Student: The starting design is a 75-residue minibinder against a phage head-tail adapter protein from Bacillales.

Target: MLHDEYPHTVTFQTLSKVPDGGGGFTELWTTKVMAQGFLDTPSSREIFEAQQLNNPLDRNFYFPYRTDIYPNMRCVYNNDGIIETYELIGKPQDQGGQREVMLVPLKLVK

Starting design: NNEGGGEREEEELRIKLEIVLTAIENIIKLIRDIRRDARKLIESGKPERRLIRKVKLNAGMVTVLTADVIMVLNA

Modelled complex:
């Protein structure tokens, strides 16, 4: 079960400077890498507490060990047609230092 | 100035195409995963809900990446 419990596909985007055709550029978030992992579901208590404090809801994303995801990226998840965009709260952490599972906290931004 | 304008235009297109190619490579990975998982479902003949959901989520991400390609080319 634990070894096969990465059902969620996300992208990690970086901010790119894209030429605009007029001599300048436009900044766009573009996908750099994808990951399969697990987006945890906040408890009813956590949802209630976030609403009480008018704070964005935080989630944890667990994924297999890798080193190509950085804190200045943002995470995009397509929840059955609803696009959820998350900001990373810090760099991904190697759980237990065993190079097996990473954890990154995410904050919903829209 | 055709020569100067042509070099800038070429460089700007190259920048856009590198971004587009990155999205395309990720789309290819998603399609390979979808194909593999669909083949597993067909071979097993069982409606494995976790695998079906995985196919759906990966297909949804293809739409996100395709939109990225369009946005970059329209920039």
């Amino acid at each position: 079960m634990l070894h096969d419990e990465y059902p969620h596909t996300v992208t990690f985007q970086t901010l790119s400077k894209v030429p605009d055709g007029g001599g300048g550029f436009t900044e766009l978030w573009t996908t750099k890498v994808m990951a399969q992992g697990f987006l945890d579901t906040p408890s009813s208590r956590e949802i209630f507490e976030a609403q009480q404090l008018n704070n964005p809801l935080d989630r944890n994303f667990y994924f297999p060990y890798r080193t190509d995801i950085y804190p200045n990226m943002r995470c995009v998840y397509n929840n059955d047609g609803i696009i959820e965009t998350y900001e990373l709260i810090g760099k991904p952490q190697d759980q237990g230092g065993q190079r097996e599972v990473m954890l990154v906290p995410l904050k919903l931004v829209k | 100035n055709n020569e100067g304008g042509g070099e800038r235009e070429e460089e700007e297109l190259r920048i856009k195409l590198e971004i587009v190619l990155t999205a395309i490579e990720n789309i290819i990975k998603l399609i390979r995963d979808i194909r593999r998982d669909a083949r597993k479902l067909i071979e097993s003949g069982k409606p494995e809900r976790r695998l079906i959901r995985k196919v759906k989520l990966n297909a949804g991400m293809v739409t996100v990446l395709t939109a990225d390609v369009i946005m970059v080319l329209n920039a």

How does it sit?

Tutor: Its two helices lie across the target's strands and neighbouring loops. Helix 1 runs along target P19, V18, T30, K32 and M34. On helix 2, binder R53 forms a salt bridge with target D80, while binder N58 and D68 hydrogen-bond to target T9 and T31, respectively. However plausible, all structures and binding effects here are computed, not measured.

Student: Call the best design so far the template. For the first trial, should I19→A be avoided?

Tutor: Yes, predicted binding drops. I19, on helix 1, rests against target T30, and the variant cannot be placed reliably. Alanine is probably too short to fill that space.

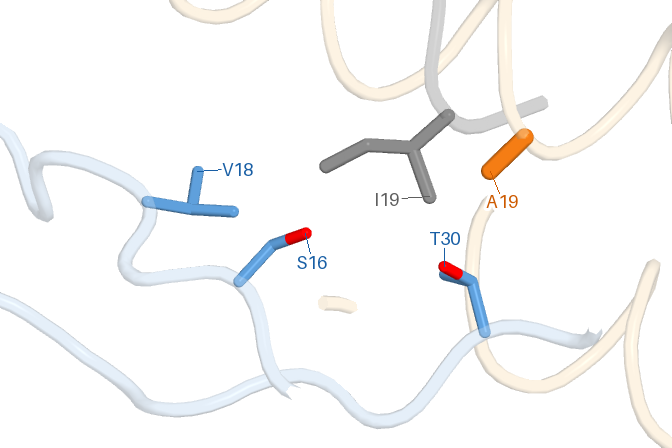
I19→A near target S16, V18 and T30, with the old side chain gray, the new one orange and target residues blue. The close-ups each come from a single predicted structure, whose polar contacts are dashed; the description keeps to bonds found in a majority of the models.

Student: Consider N26→K. Does it raise, lower or preserve binding?

Tutor: It is predicted to preserve it, so the template stays. N26, on helix 1, lies against target M34, whereas lysine sits near the like charge of target K32. The binder shifts, losing its salt bridge and some helix 1 packing, while helix 2 gains contacts with target T30, T31 and M34. These changes may cancel out.

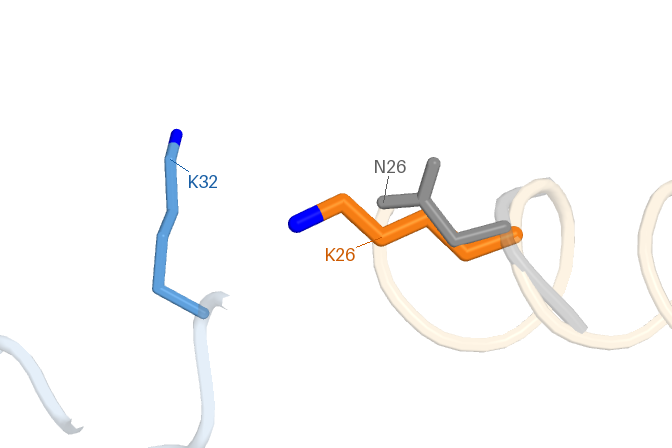
N26→K near target K32, with the old binder laid onto the new pose.

Student: Does D68→Y reduce affinity?

Tutor: Yes, computed affinity falls sharply. D68, on helix 2, hydrogen-bonds to target T31, and with tyrosine no dependable pose emerges. A bulky ring seems a poor substitute for the carboxylate.

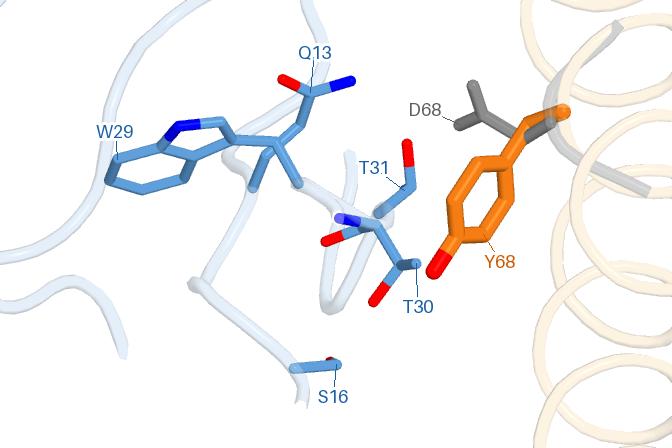
D68→Y laid onto the earlier pose, near target W29, T30 and T31.

Student: I'm curious whether E12→L/V64→W holds the target more firmly than the template does.

Tutor: No, less firmly in the prediction. E12, on helix 1, meets target P19, while V64, on helix 2, only grazes target V76, N78 and I83. Tryptophan might crowd that spot, but the variant's placement is uncertain and neither mutation can be blamed alone.

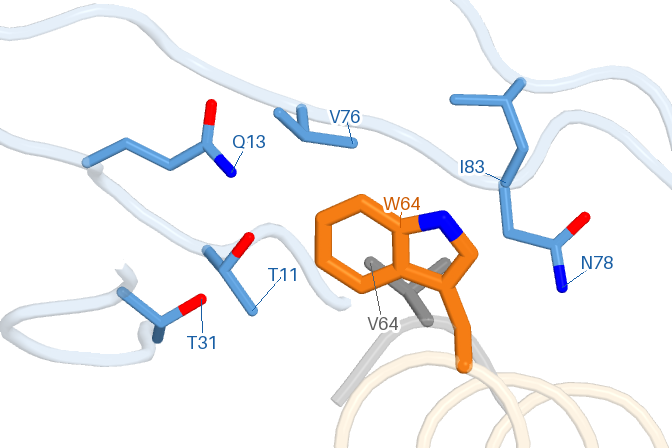
V64→W near target V76, N78 and I83.

Student: Should L65→H be avoided?

Tutor: Yes, binding is expected to drop. L65, on helix 2, leans on target T31, and the variant finds no convincing pose. A polar ring may suit threonine's methyl group less well than leucine does.

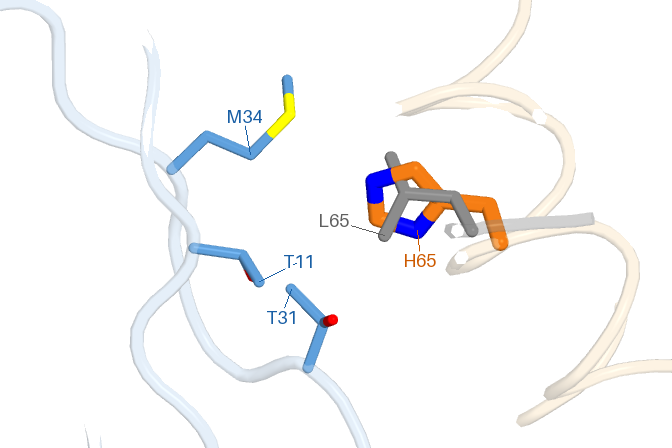
L65→H near target T11, T31 and M34.

Student: Take L57→N. Does binding rise, fall or hold?

Tutor: Predicted binding rises, making this the template. On helix 2, leucine lay against target H8 and Y77, whereas asparagine hydrogen-bonds to the backbone of target P7. A bulky hydrophobic side chain may be ill suited beside that exposed backbone.

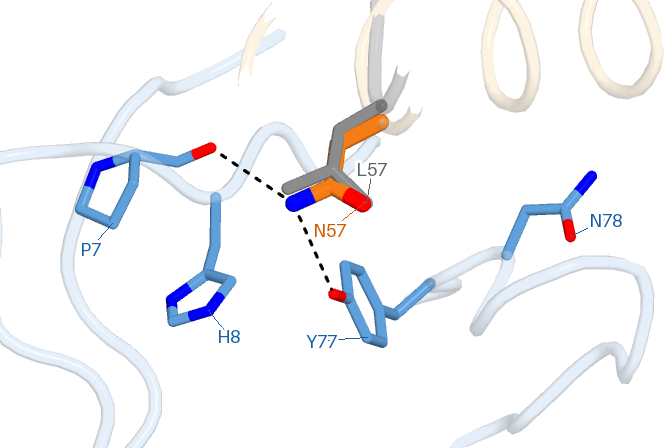
L57→N near target P7, H8, Y77 and N78.

Student: Does D68→K reduce affinity?

Tutor: Yes, modelled affinity decreases greatly, and there is no trustworthy pose to inspect. Lysine reverses the charge and its side chain cannot accept a hydrogen bond, which may be what target T31 needs from aspartate.

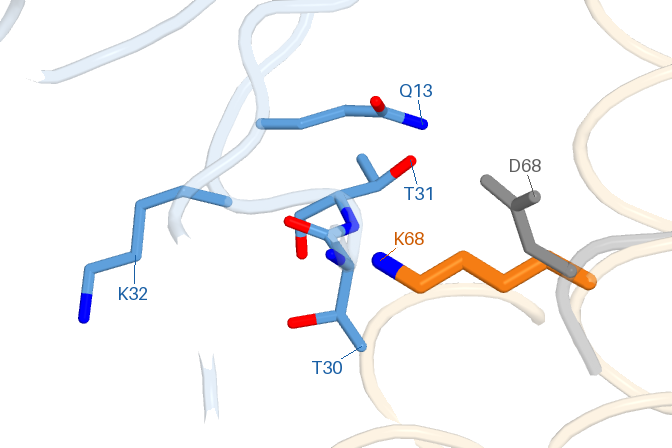
D68→K laid onto the earlier pose, near target T30, T31 and K32.

Student: I wonder whether M61→E leaves the target bound more firmly.

Tutor: No, about as firmly by prediction, so methionine stays. M61, on helix 2, touches target T9, V10, T11, Y77 and N78. Glutamate still meets target T9 and V10, and hydrogen-bonds to target T11 and the backbone of target N78. Those bonds may offset the lost packing.

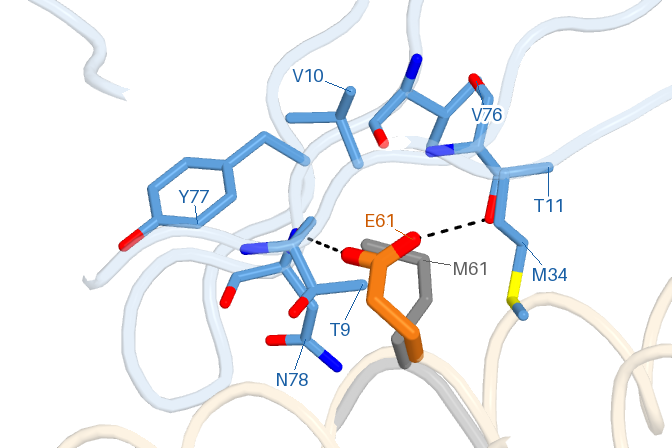
M61→E near target T9, V10, T11, Y77 and N78.

Student: Is I19→T one to avoid?

Tutor: Yes, computed binding drops. Both side chains reach target T30, so the contacts alone don't explain it. Taken with alanine, the result suggests this position prefers a larger hydrophobic group.

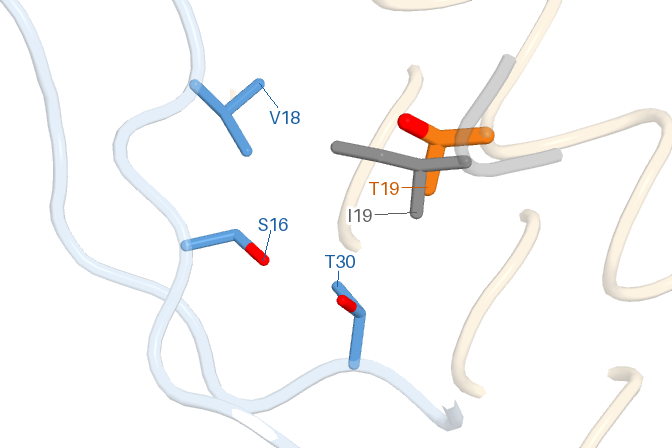
I19→T near target S16, V18 and T30.

Student: Consider M71→L. Does it raise, lower or preserve binding?

Tutor: It preserves predicted binding and is not carried forward. M71, late in helix 2, presses against target L28, which leucine only brushes. Close packing there apparently matters little.

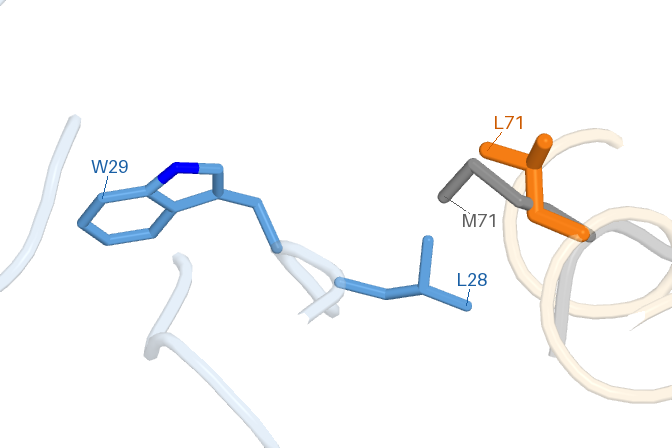
M71→L near target L28 and W29.

Student: Does N26→S/D68→E reduce affinity?

Tutor: No, predicted affinity increases greatly, and both mutations enter the template. Serine keeps the contact with target M34. Glutamate retains the hydrogen bond to target T31, adds one to its backbone, and lies against target T30 and T31. Binder K29 and L65 also gain contacts with target M34 and T11, respectively. A carboxylate with longer reach would make sense given tyrosine and lysine, but neither mutation is tried alone, so the credit belongs to the pair.

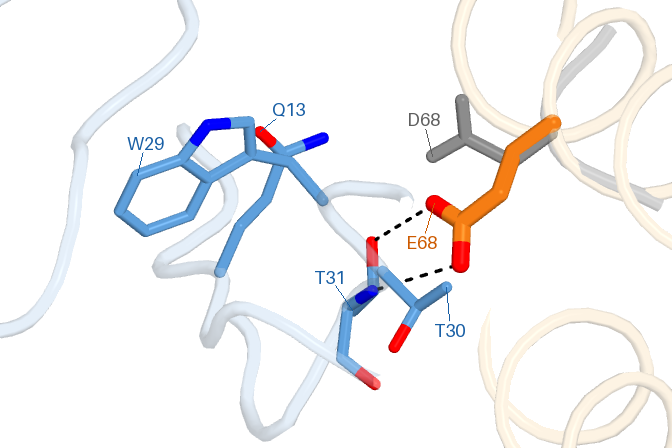
D68→E near target Q13, W29, T30 and T31.

Student: I'm curious whether N57→G gives a firmer hold than the template.

Tutor: No, the modelled hold is about the same, and asparagine stays. Glycine gives up the hydrogen bond to target P7 and has no stable contact, while binder K29 leaves target M34 and binder I19 reaches target S16. So the earlier gain may owe more to removing leucine than to adding that bond.

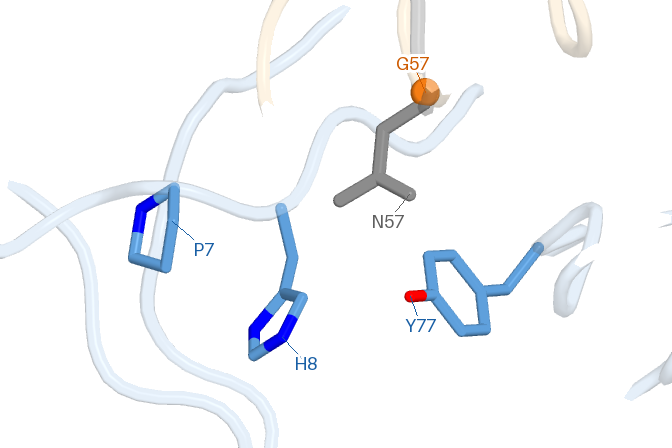
N57→G near target P7, H8 and Y77.

Student: Should G60→T be avoided?

Tutor: Yes, predicted binding drops steeply. The backbone of G60, on helix 2, hydrogen-bonds to target N78. Threonine keeps that bond and adds packing there, but binder M61 loses target Y77. A branched side chain may keep the helix from settling close.

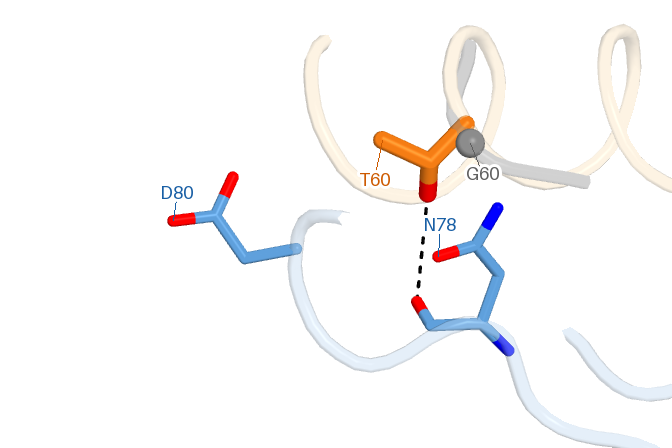
G60→T near target N78 and D80.

Student: Take T22→P. Does binding rise, fall or hold?

Tutor: It is computed to rise, and proline joins the template. T22, on helix 1, by now touches target T31. Proline meets target K32 instead, and binder I19 gains target S16. Proline usually strains a helix, so perhaps a small bend improves the fit, though the contacts don't establish that.

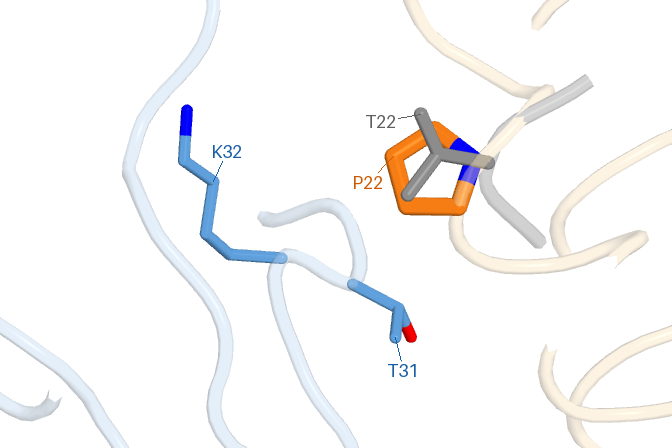
T22→P near target T31 and K32.

Student: Does D33→M reduce affinity?

Tutor: No, expected affinity increases, so this becomes the template. On helix 1, aspartate's hydrogen bond to target Q36 gives way to methionine packing against the same residue, and binder M61 gains target V76. Methionine may help because it sheds water more cheaply than a charged group.

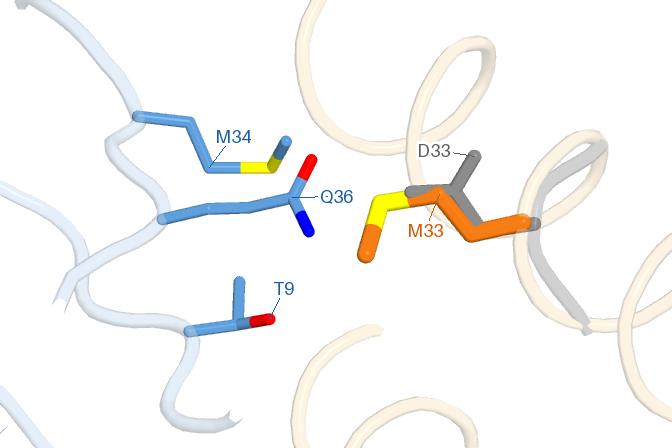
D33→M near target T9, M34 and Q36.

Student: I'd like to know whether K16→S/K56→R binds the target more firmly.

Tutor: No, just as firmly in the prediction, and neither is kept. K16, on helix 1, lies across target V18 and P19, whereas serine only skims the latter. Binder A75 also loses target V18. Position 56, on helix 2, hardly reaches the target with either side chain. The lost packing looks dispensable, unless arginine compensates.

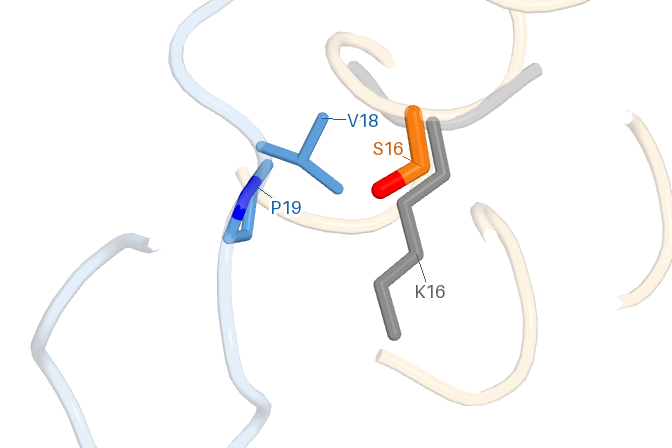
K16→S near target V18 and P19.

Student: Should K16→L be avoided?

Tutor: Yes, modelled binding drops. Leucine makes no lasting target contact, binder E12 loses target P19, and binder I19 and V72 lose target V18. Binder R14 gains a hydrogen bond to the backbone of target K17, and binder M33 meets target M34, apparently without making up the difference. Since serine is tolerated in its pair, the wider rearrangement may matter more than losing lysine.

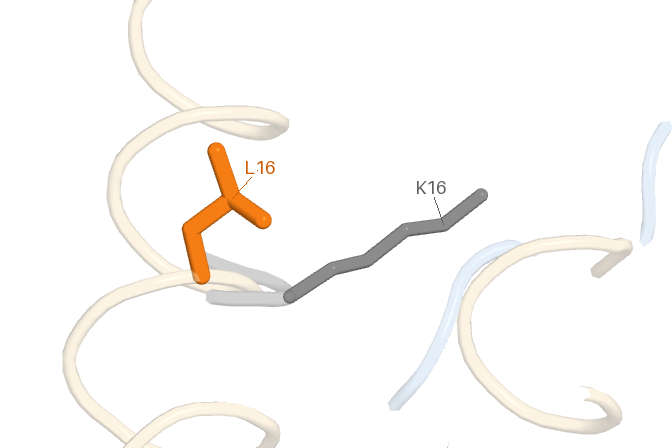
K16→L with the old binder laid onto the new pose and no target residue near enough to draw.

Student: Consider R50→F. Does it raise, lower or preserve binding?

Tutor: It lowers predicted binding greatly. R50, on helix 2, has no consistent target partner. Phenylalanine reaches target P7, but binder R53 loses its hydrogen bond to target N79 and its packing against target D80, and binder N57 loses its bond to the backbone of target N78. The ring may draw the helix away from that polar network.

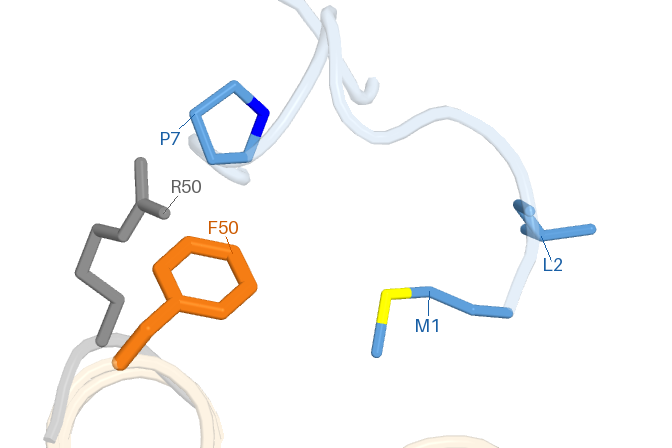
R50→F near target M1, L2 and P7.

Student: Which design comes out best overall?

Tutor: The one carrying T22→P/N26→S/D33→M/L57→N/D68→E. It is predicted to bind far better than the start, and its interface is modelled with confidence.

Final design: NNEGGGEREEEELRIKLEIVLPAIESIIKLIRMIRRDARKLIESGKPERRLIRKVKNNAGMVTVLTAEVIMVLNA

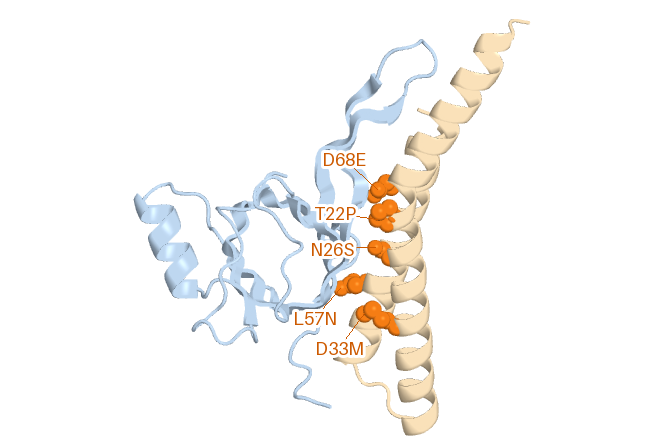
The whole final complex, with the target pale blue, the binder pale orange and side chains that differ from the start as orange spheres.

Student: So what does this target want from a binder?

Tutor: On helix 2, the predictions favor a carboxylate at position 68 facing target T31, best as glutamate paired with serine at 26 on helix 1. They also favor leucine at 65, glycine at 60, and an undisturbed polar network from binder R53 to target N79 and D80. Position 57 does well with asparagine or glycine, 61 accepts methionine or glutamate, and 71 takes methionine or leucine.

On helix 1, they favor nonpolar packing: isoleucine at 19 against target S16, V18 and T30, proline at 22 against target K32, and methionine at 33 against target Q36.

They argue most strongly against tyrosine or lysine at binder position 68, threonine at 60 and phenylalanine at 50. They also disfavor alanine or threonine at 19, histidine at 65, leucine at 16 or 57, and the pair E12→L/V64→W.